The target is a glutaredoxin from Xanthomonadales: MDVVDEIKAIVAAHPIVLFMKGTPEFPTCGFSDRAVKALEAAGAVFHPVNVLADPRIRAGLPHYSNWPTFPQLFLLGEFIGGCDIVEDLHAAGELKRMAAEVAGADS

The starting design is an 81-residue minibinder: PLLAYLSPEAQFLFLFRIFLRILEKLASPETVRRFRRKFRRKLREMRRRLAAGEDAREVLQYYRQKANEEYRRIRQEVRAQ

Backbone model:
Amino acid sequence: MDVVDEIKAIVAAHPIVLFMKGTPEFPTCGFSDRAVKALEAAGAVFHPVNVLADPRIRAGLPHYSNWPTFPQLFLLGEFIGGCDIVEDLHAAGELKRMAAEVAGADS
Amino acid sequence: PLLAYLSPEAQFLFLFRIFLRILEKLASPETVRRFRRKFRRKLREMRRRLAAGEDAREVLQYYRQKANEEYRRIRQEVRAQ
């Protein structure tokens, strides 16, 4: 299976996807940790993907999203941004609002 | 619903609205107006490239990157104030 097809399937299957280094319980990168904390503080239900556990996804995702770093947040299949975007969305109250909207949809 | 089923223009406009909502709460009205002007220019460029027959996925990916770069630049300006 082509890694691009795998990435497409993942972001299509979940309203909110966070590609990160480590897991929400044990993040290995400060930026990934900050993104997880913002999502959790917003009450967002999200699907984490640990790119350290899948070198093909780690290598392929920057080409798919055209974004070189981690974490990477996808909302409704669309790449939104990295850690700084996630934190800005949280600070603006938009992360909580968006998470509530997608939780109300039949995901 | 999944945004991947929307036209490239609609997907780009979705990203613009996300960034705009953030900036309207965190930046000055002048900064917001500047972001809107630069975004509209990018949208016109994108439309011309799509009309010229360029690959929709490649064009969308290019303009997503440009929008993210512009947002980050403005974000740094806001922090510097």
């Amino acid at each position: 299976m082509d890694v691009v097809d795998e990435i497409k399937a993942i972001v299509a299957a979940h309203p909110i996807v966070l590609f990160m280094k480590g897991t929400p319980e044990f993040p290995t990168c400060g930026f990934s940790d900050r993104a997880v904390k913002a999502l959790e503080a917003a009450g967002a239900v999200f699907h984490p993907v640990n790119v350290l556990a899948d070198p093909r996804i780690r290598a392929g995702l920057p080409h798919y999203s055209n974004w070189p770093t981690f974490p990477q947040l996808f909302l409704l299949g669309e790449f939104i941004g990295g850690c700084d975007i996630v934190e800005d969305l949280h600070a603006a109250g938009e992360l909580k609002r968006m998470a509530a909207e997608v939780a109300g949809a039949d995901s | 619903p999944l945004l991947a089923y929307l036209s490239p223009e609609a997907q780009f406009l979705f990203l613009f609205r996300i960034f705009l909502r953030i900036l309207e709460k965190l930046a000055s009205p002048e900064t917001v107006r500047r972001f809107r002007r630069k975004f509209r220019r990018k949208l016109r460029e994108m439309r011309r490239r799509l009309a010229a027959g360029e690959d929709a996925r490649e064009v969308l990916q290019y303009y997503r990157q440009k929008a993210n770069e512009e947002y980050r630049r403005i974000r740094q300006e806001v922090r510097a104030q």

The binder's first and third helices lie across a site where the target's nonpolar Trp67, Leu76, Ile80, Ile85 and Leu89 sit among the acidic Glu78, Asp84, Asp88 and Glu94. All structures and outcomes here are computed predictions, untested by experiment. Every change is made in the binder, and each design is compared with its parent, the best design so far.

The binder's Phe19 rests on the target's Ile85. Is F19Y predicted to give a stronger binder, a weaker one, or neither? Neither, so the parent stays. Tyrosine keeps the ring on Ile85, and its hydroxyl appears to add little.

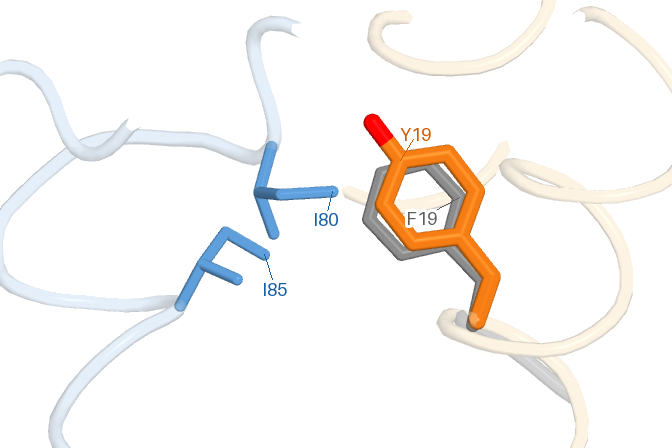
F19Y beside the target's Ile80 and Ile85, with the old side chain gray, the new one orange and target residues blue. Throughout, dashed lines are the polar contacts of just the one model drawn; the description keeps to bonds found in a majority of the models.

The binder's Arg21 forms a salt bridge with the target's Glu94, close to the like-charged Arg97. Would R21D be a step backward? Yes, predicted binding worsens, and no reliable pose emerges. Aspartate probably turns attraction to Glu94 into repulsion.

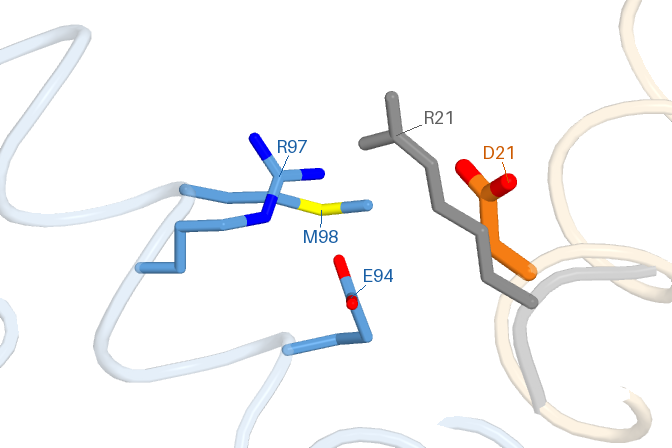
R21D near the target's Glu94, Arg97 and Met98.

The binder's Leu2 touches the target's Ala12 and Leu76, while its Leu15 and Phe19 meet the target's Ile80 and Ile85, respectively. With L2A, L15M and F19I, would the modelled complex be more or less stable? Less stable, with an uncertain pose. Poorer nonpolar packing is plausible, but no single change can be blamed.

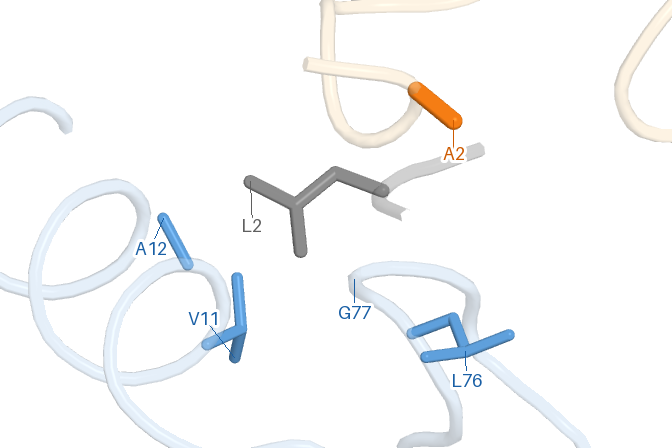
L2A near the target's Ala12 and Leu76.

The binder's Tyr71 lies against the target's Ile85 and hydrogen-bonds to Asp88. Does Y71F strengthen predicted binding, weaken it, or leave it alone? It weakens it, and the binder's placement becomes unclear. Only the hydroxyl is removed, which suggests that its bond to Asp88 matters.

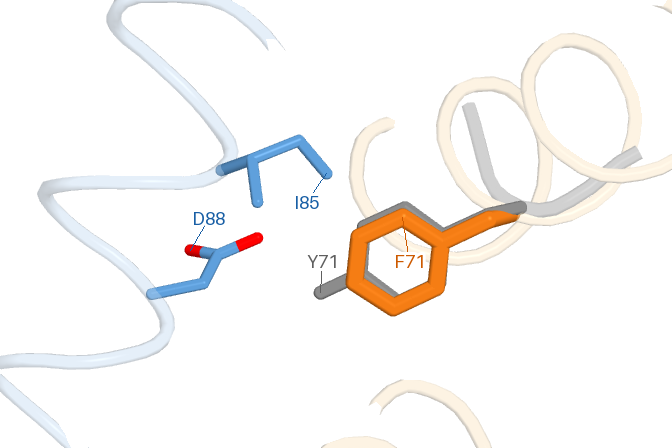
Y71F, overlaid on the parent's pose, with the target's Ile85 and Asp88.

The binder's Asn68 contacts the target's Trp67. Would N68R set the binder back? No, it is a large predicted step forward, and this design becomes the parent. Arginine keeps Trp67 and also reaches the target's Phe79. Its length likely lets it cover surface that asparagine cannot.

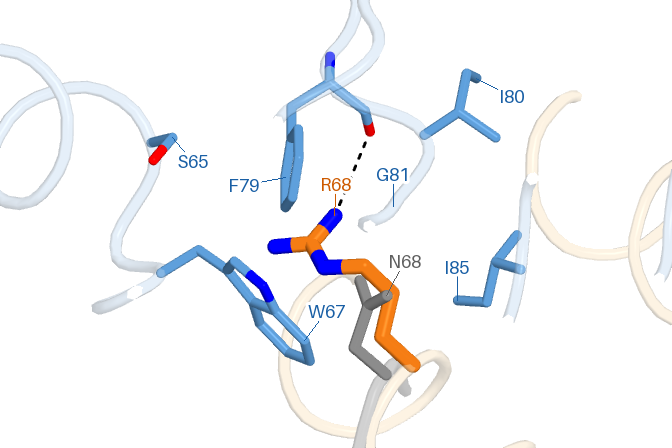
N68R with the target's Trp67, Phe79 and Ile80.

In this parent, the binder's Lys25 touches the target's Ala92, hydrogen-bonds to its backbone and pairs with Glu94. What would K25I do to the complex's computed stability? It falls sharply, leaving no dependable pose. Isoleucine can make neither polar interaction, and this parent may rely on them.

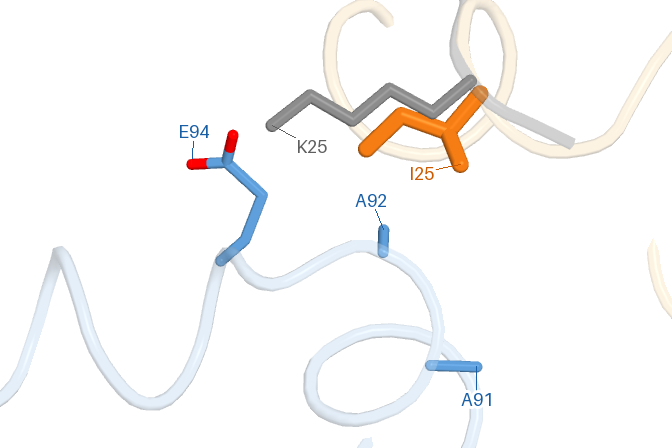
K25I, overlaid on the parent's pose, with the target's Ala92 and Glu94.

The binder's Gln65 leans on the target's Trp67. Where does Q65N belong: stronger, weaker or unchanged? Predicted binding is about unchanged, and the parent stays. The shorter amide touches the target's Asn66 and Trp67, apparently serving just as well.

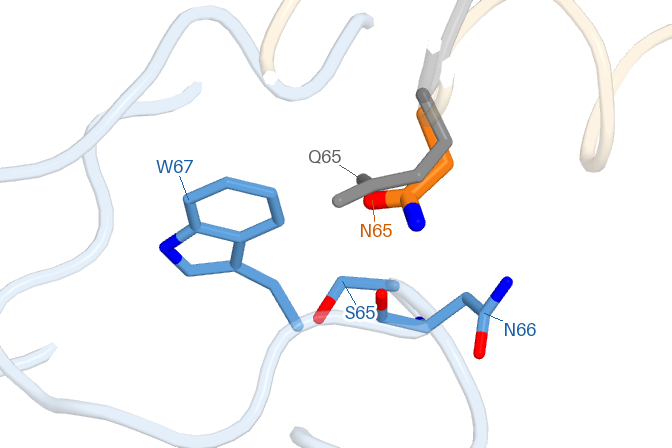
Q65N beside the target's Asn66 and Trp67.

The binder's Arg72 lies on the target's Trp67 and makes a salt bridge with Asp84. Would R72Y be a step backward? No, predicted binding improves, and the change is kept. Tyrosine fits against the target's Trp67, Asp84 and Ile85, while the binder's Arg75 takes over the bridge to Asp84. The ring probably adds packing without leaving that charge unpaired.

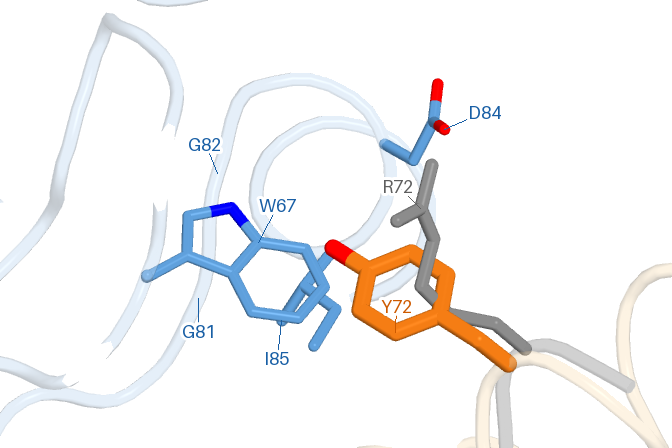
R72Y among the target's Trp67, Asp84 and Ile85.

The binder's Pro1 grazes the target's Leu76, its Tyr72 sits as just described, and its Arg75 bridges the target's Asp84 and Asp88. Would P1L, Y72W and R75I make the modelled complex more or less stable? Much less stable, with no trustworthy pose. Isoleucine cannot form salt bridges and tryptophan may crowd the site, but their effects cannot be separated from each other or from P1L.

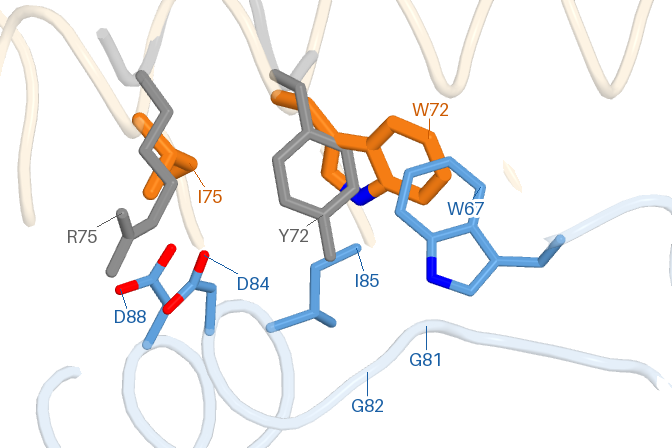
Y72W and R75I, overlaid on the parent's pose, with the target's Trp67, Asp84 and Asp88.

The binder's Ile22 contacts the target's Asp88 and Leu89, and its Arg64 pairs with the target's Glu78. Do I22T and R64Q together give a stronger, weaker or similar binder? A stronger one by prediction, and both are carried forward. Thr22 also touches the target's Ala92, while Gln64 only brushes Glu78. Elsewhere in the binder, Arg21 regains its bridge to Glu94 and Lys25 loses its bond to Ala92. A smaller, polar residue may sit better beside Asp88, though neither change is tested alone.

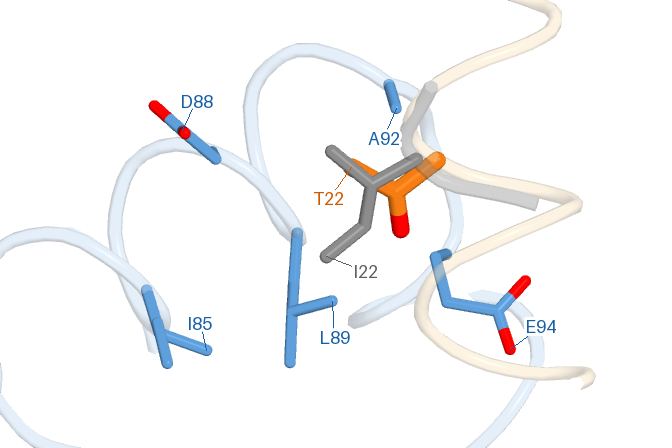
I22T with the target's Asp88, Leu89 and Ala92.

The binder's Leu2 now touches the target's Ala12, its Leu6 has no lasting contact, and its Gln11 skims the target's Glu78. Would L2Y, L6R and Q11R be a setback? No, they are a predicted advance and form the new parent. Tyr2 spans Ala12 and Leu76, Arg11 makes a salt bridge with Glu78, and Arg6 stays free of the target. The added packing and charge pairing could both contribute.

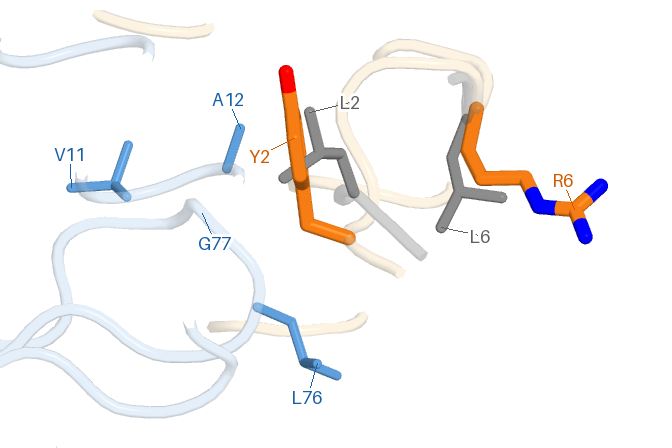
L2Y and L6R, with the target's Ala12 and Leu76.

In the binder, Phe19 meets the target's Ile85, Thr22 its Asp88, Leu89 and Ala92, and Tyr72 its Trp67, Asp84 and Ile85. Would F19L, T22I and Y72R raise or lower the complex's predicted stability? They lower it. Leu19 hardly reaches Ile85, Ile22 loses Ala92, and Arg72 leaves Ile85 while pairing with Asp84. Thinner cover over Ile85 is one likely cause.

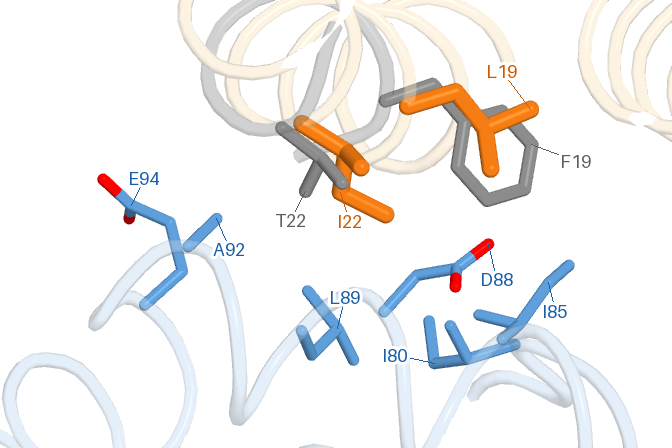
T22I and F19L with the target's Ile85, Asp88, Leu89 and Ala92.

The binder's Arg21 pairs with the target's Glu94, and its Gln65 now only grazes the target's Asn66 and Trp67. How should R21E with Q65Y be sorted: stronger, weaker or unchanged? Weaker, the prediction says. Glu21 bridges to the target's Arg97 but faces Glu94's like charge, and Tyr65 scarcely touches Asn66. As with R21D, an acid seems unwelcome here, although Q65Y may share the blame.

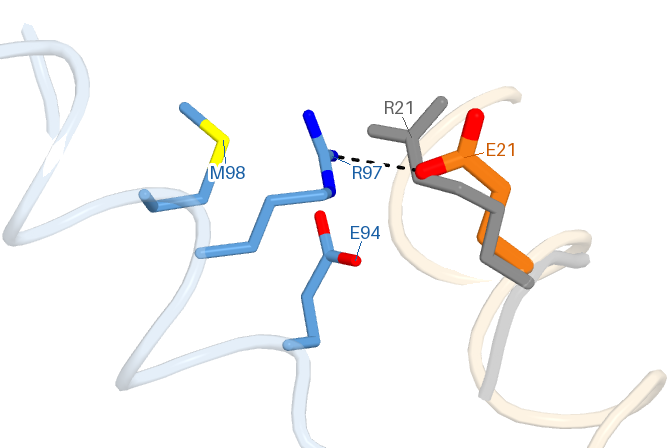
R21E near the target's Glu94 and Arg97.

The binder's Phe19 still rests on the target's Ile85. Would F19V be a step backward? Yes, predicted binding worsens greatly. Valine makes no steady contact with the target. Since tyrosine is tolerated, while isoleucine and leucine appear only in poorer designs, the position probably needs an aromatic ring's reach.

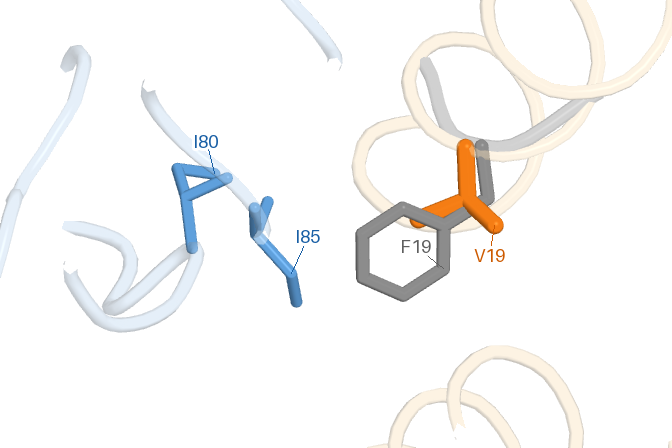
F19V beside the target's Ile80 and Ile85.

The binder's Ile18 touches the target's Leu89 and Glu94. With I18V, would the modelled complex be more or less stable? About equally stable, so the change is not kept. Valine loses Glu94 but holds Leu89, presumably the more useful contact.

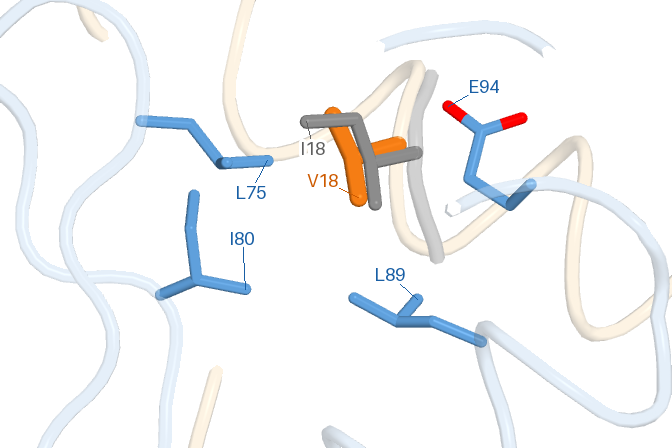
I18V with the target's Leu89 and Glu94.

In the binder, Tyr2 touches the target's Ala12 and Leu76, Lys25 rests on its Ala92, and Arg75 bridges its Asp84 and Asp88. Do Y2F, K25L and R75H strengthen predicted binding, weaken it, or make no difference? They weaken it greatly. Phe2 extends its contacts to the target's Ala13, His14 and Pro15, and Leu25 keeps Ala92. His75 touches Asp84 and hydrogen-bonds to Asp88, but the salt bridges are gone. That loss is the likeliest cause, though it is not isolated.

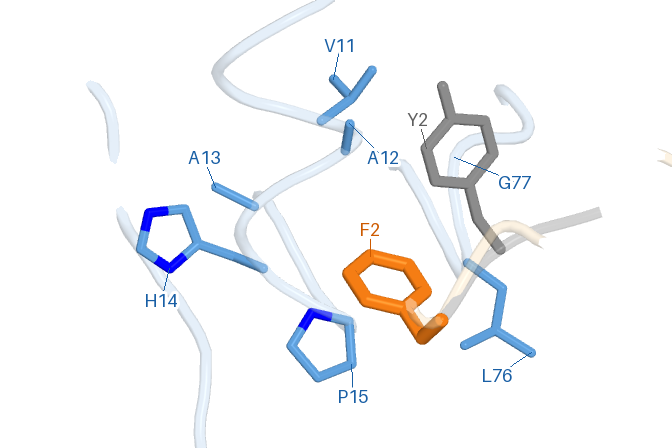
Y2F with the target's Ala12, His14, Pro15 and Leu76.

The binder's Arg57 has no stable contact with the target. Would R57Q set the binder back? No, by prediction it is more like standing still, and the parent stays. Glutamine makes no lasting contact either, which probably explains the indifference.

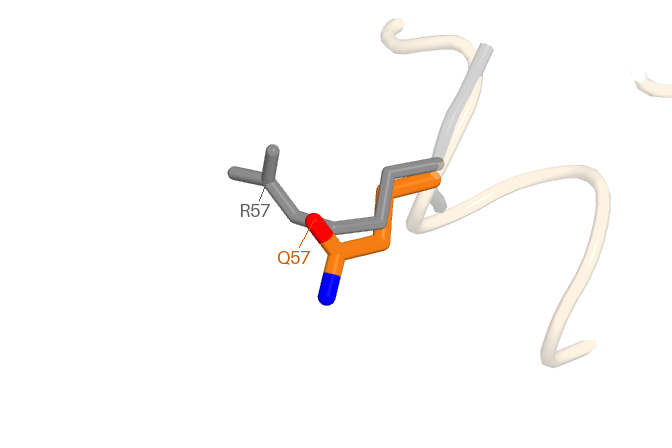
R57Q, with no target residue near enough to draw.

The binder's Lys25 now simply lies against the target's Ala92. Would K25V leave the computed complex more or less stable? About as stable, and the parent is retained. Valine keeps that contact. The contrast with K25I may arise because lysine no longer has polar bonds to lose, though the two replacements also differ in size.

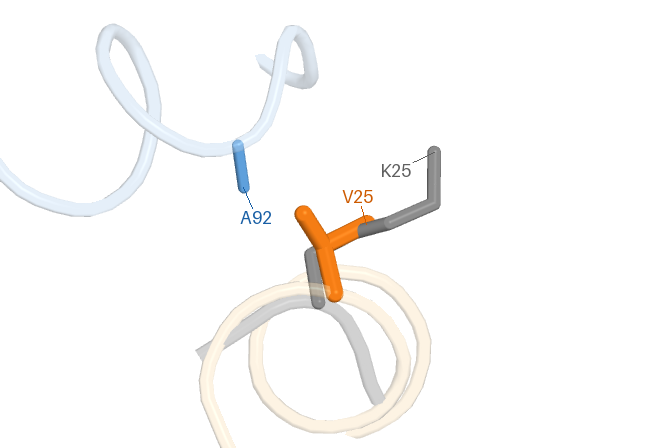
K25V beside the target's Ala92.

The binder's Arg21 bridges to the target's Glu94, and its Leu26 covers the target's Asp88, Ala91 and Ala92. Is R21D with L26W predicted to be stronger, weaker or unchanged? Weaker. Asp21 sits near Glu94's negative charge, and Trp26 only skims Asp88. R21D is already unfavorable alone in the starting design, so tryptophan's share is unclear.

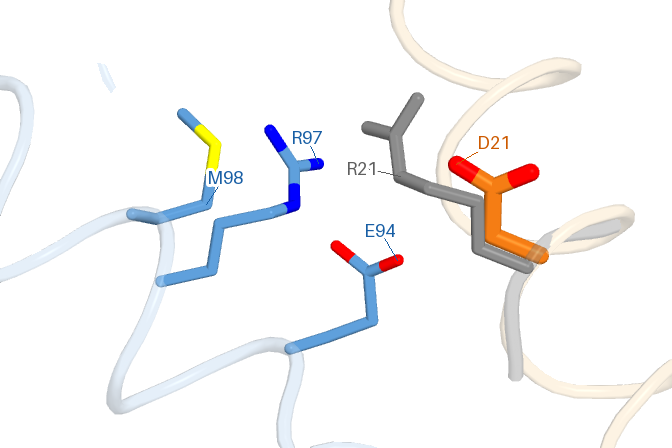
R21D near the target's Glu94, Arg97 and Met98.

The best design carries L2Y, L6R, Q11R, I22T, R64Q, N68R and R72Y. It is predicted to bind far better than the start, with a confidently modelled interface.

Its sequence is: PYLAYRSPEARFLFLFRIFLRTLEKLASPETVRRFRRKFRRKLREMRRRLAAGEDAREVLQYYQQKAREEYYRIRQEVRAQ

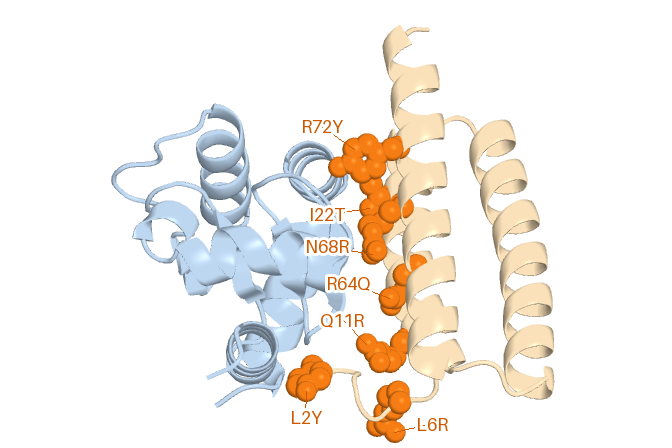
The final complex, with the target pale blue, the binder pale orange and side chains that differ from the start as orange spheres.

Against this target, the predictions favor aromatic rings around its Ile85: phenylalanine or tyrosine at binder position 19, tyrosine at 71 with its hydroxyl on Asp88, and tyrosine at 72 reaching Trp67. They also favor arginine at binder position 68, which in the best design lies on the target's Phe79 and hydrogen-bonds to its backbone, and at 21, opposite Glu94.

With support only from combined changes, they favor the binder's Arg75 facing Asp84 and Asp88, Arg11 facing Glu78, Thr22 beside Ala92 and Tyr2 over Leu76. Binder positions 18, 57 and 65 tolerate the modest changes tried alone. The predictions argue against an acid at 21, a small side chain at 19, losing the hydroxyl at 71, and a nonpolar replacement at 25 while lysine is making polar bonds there.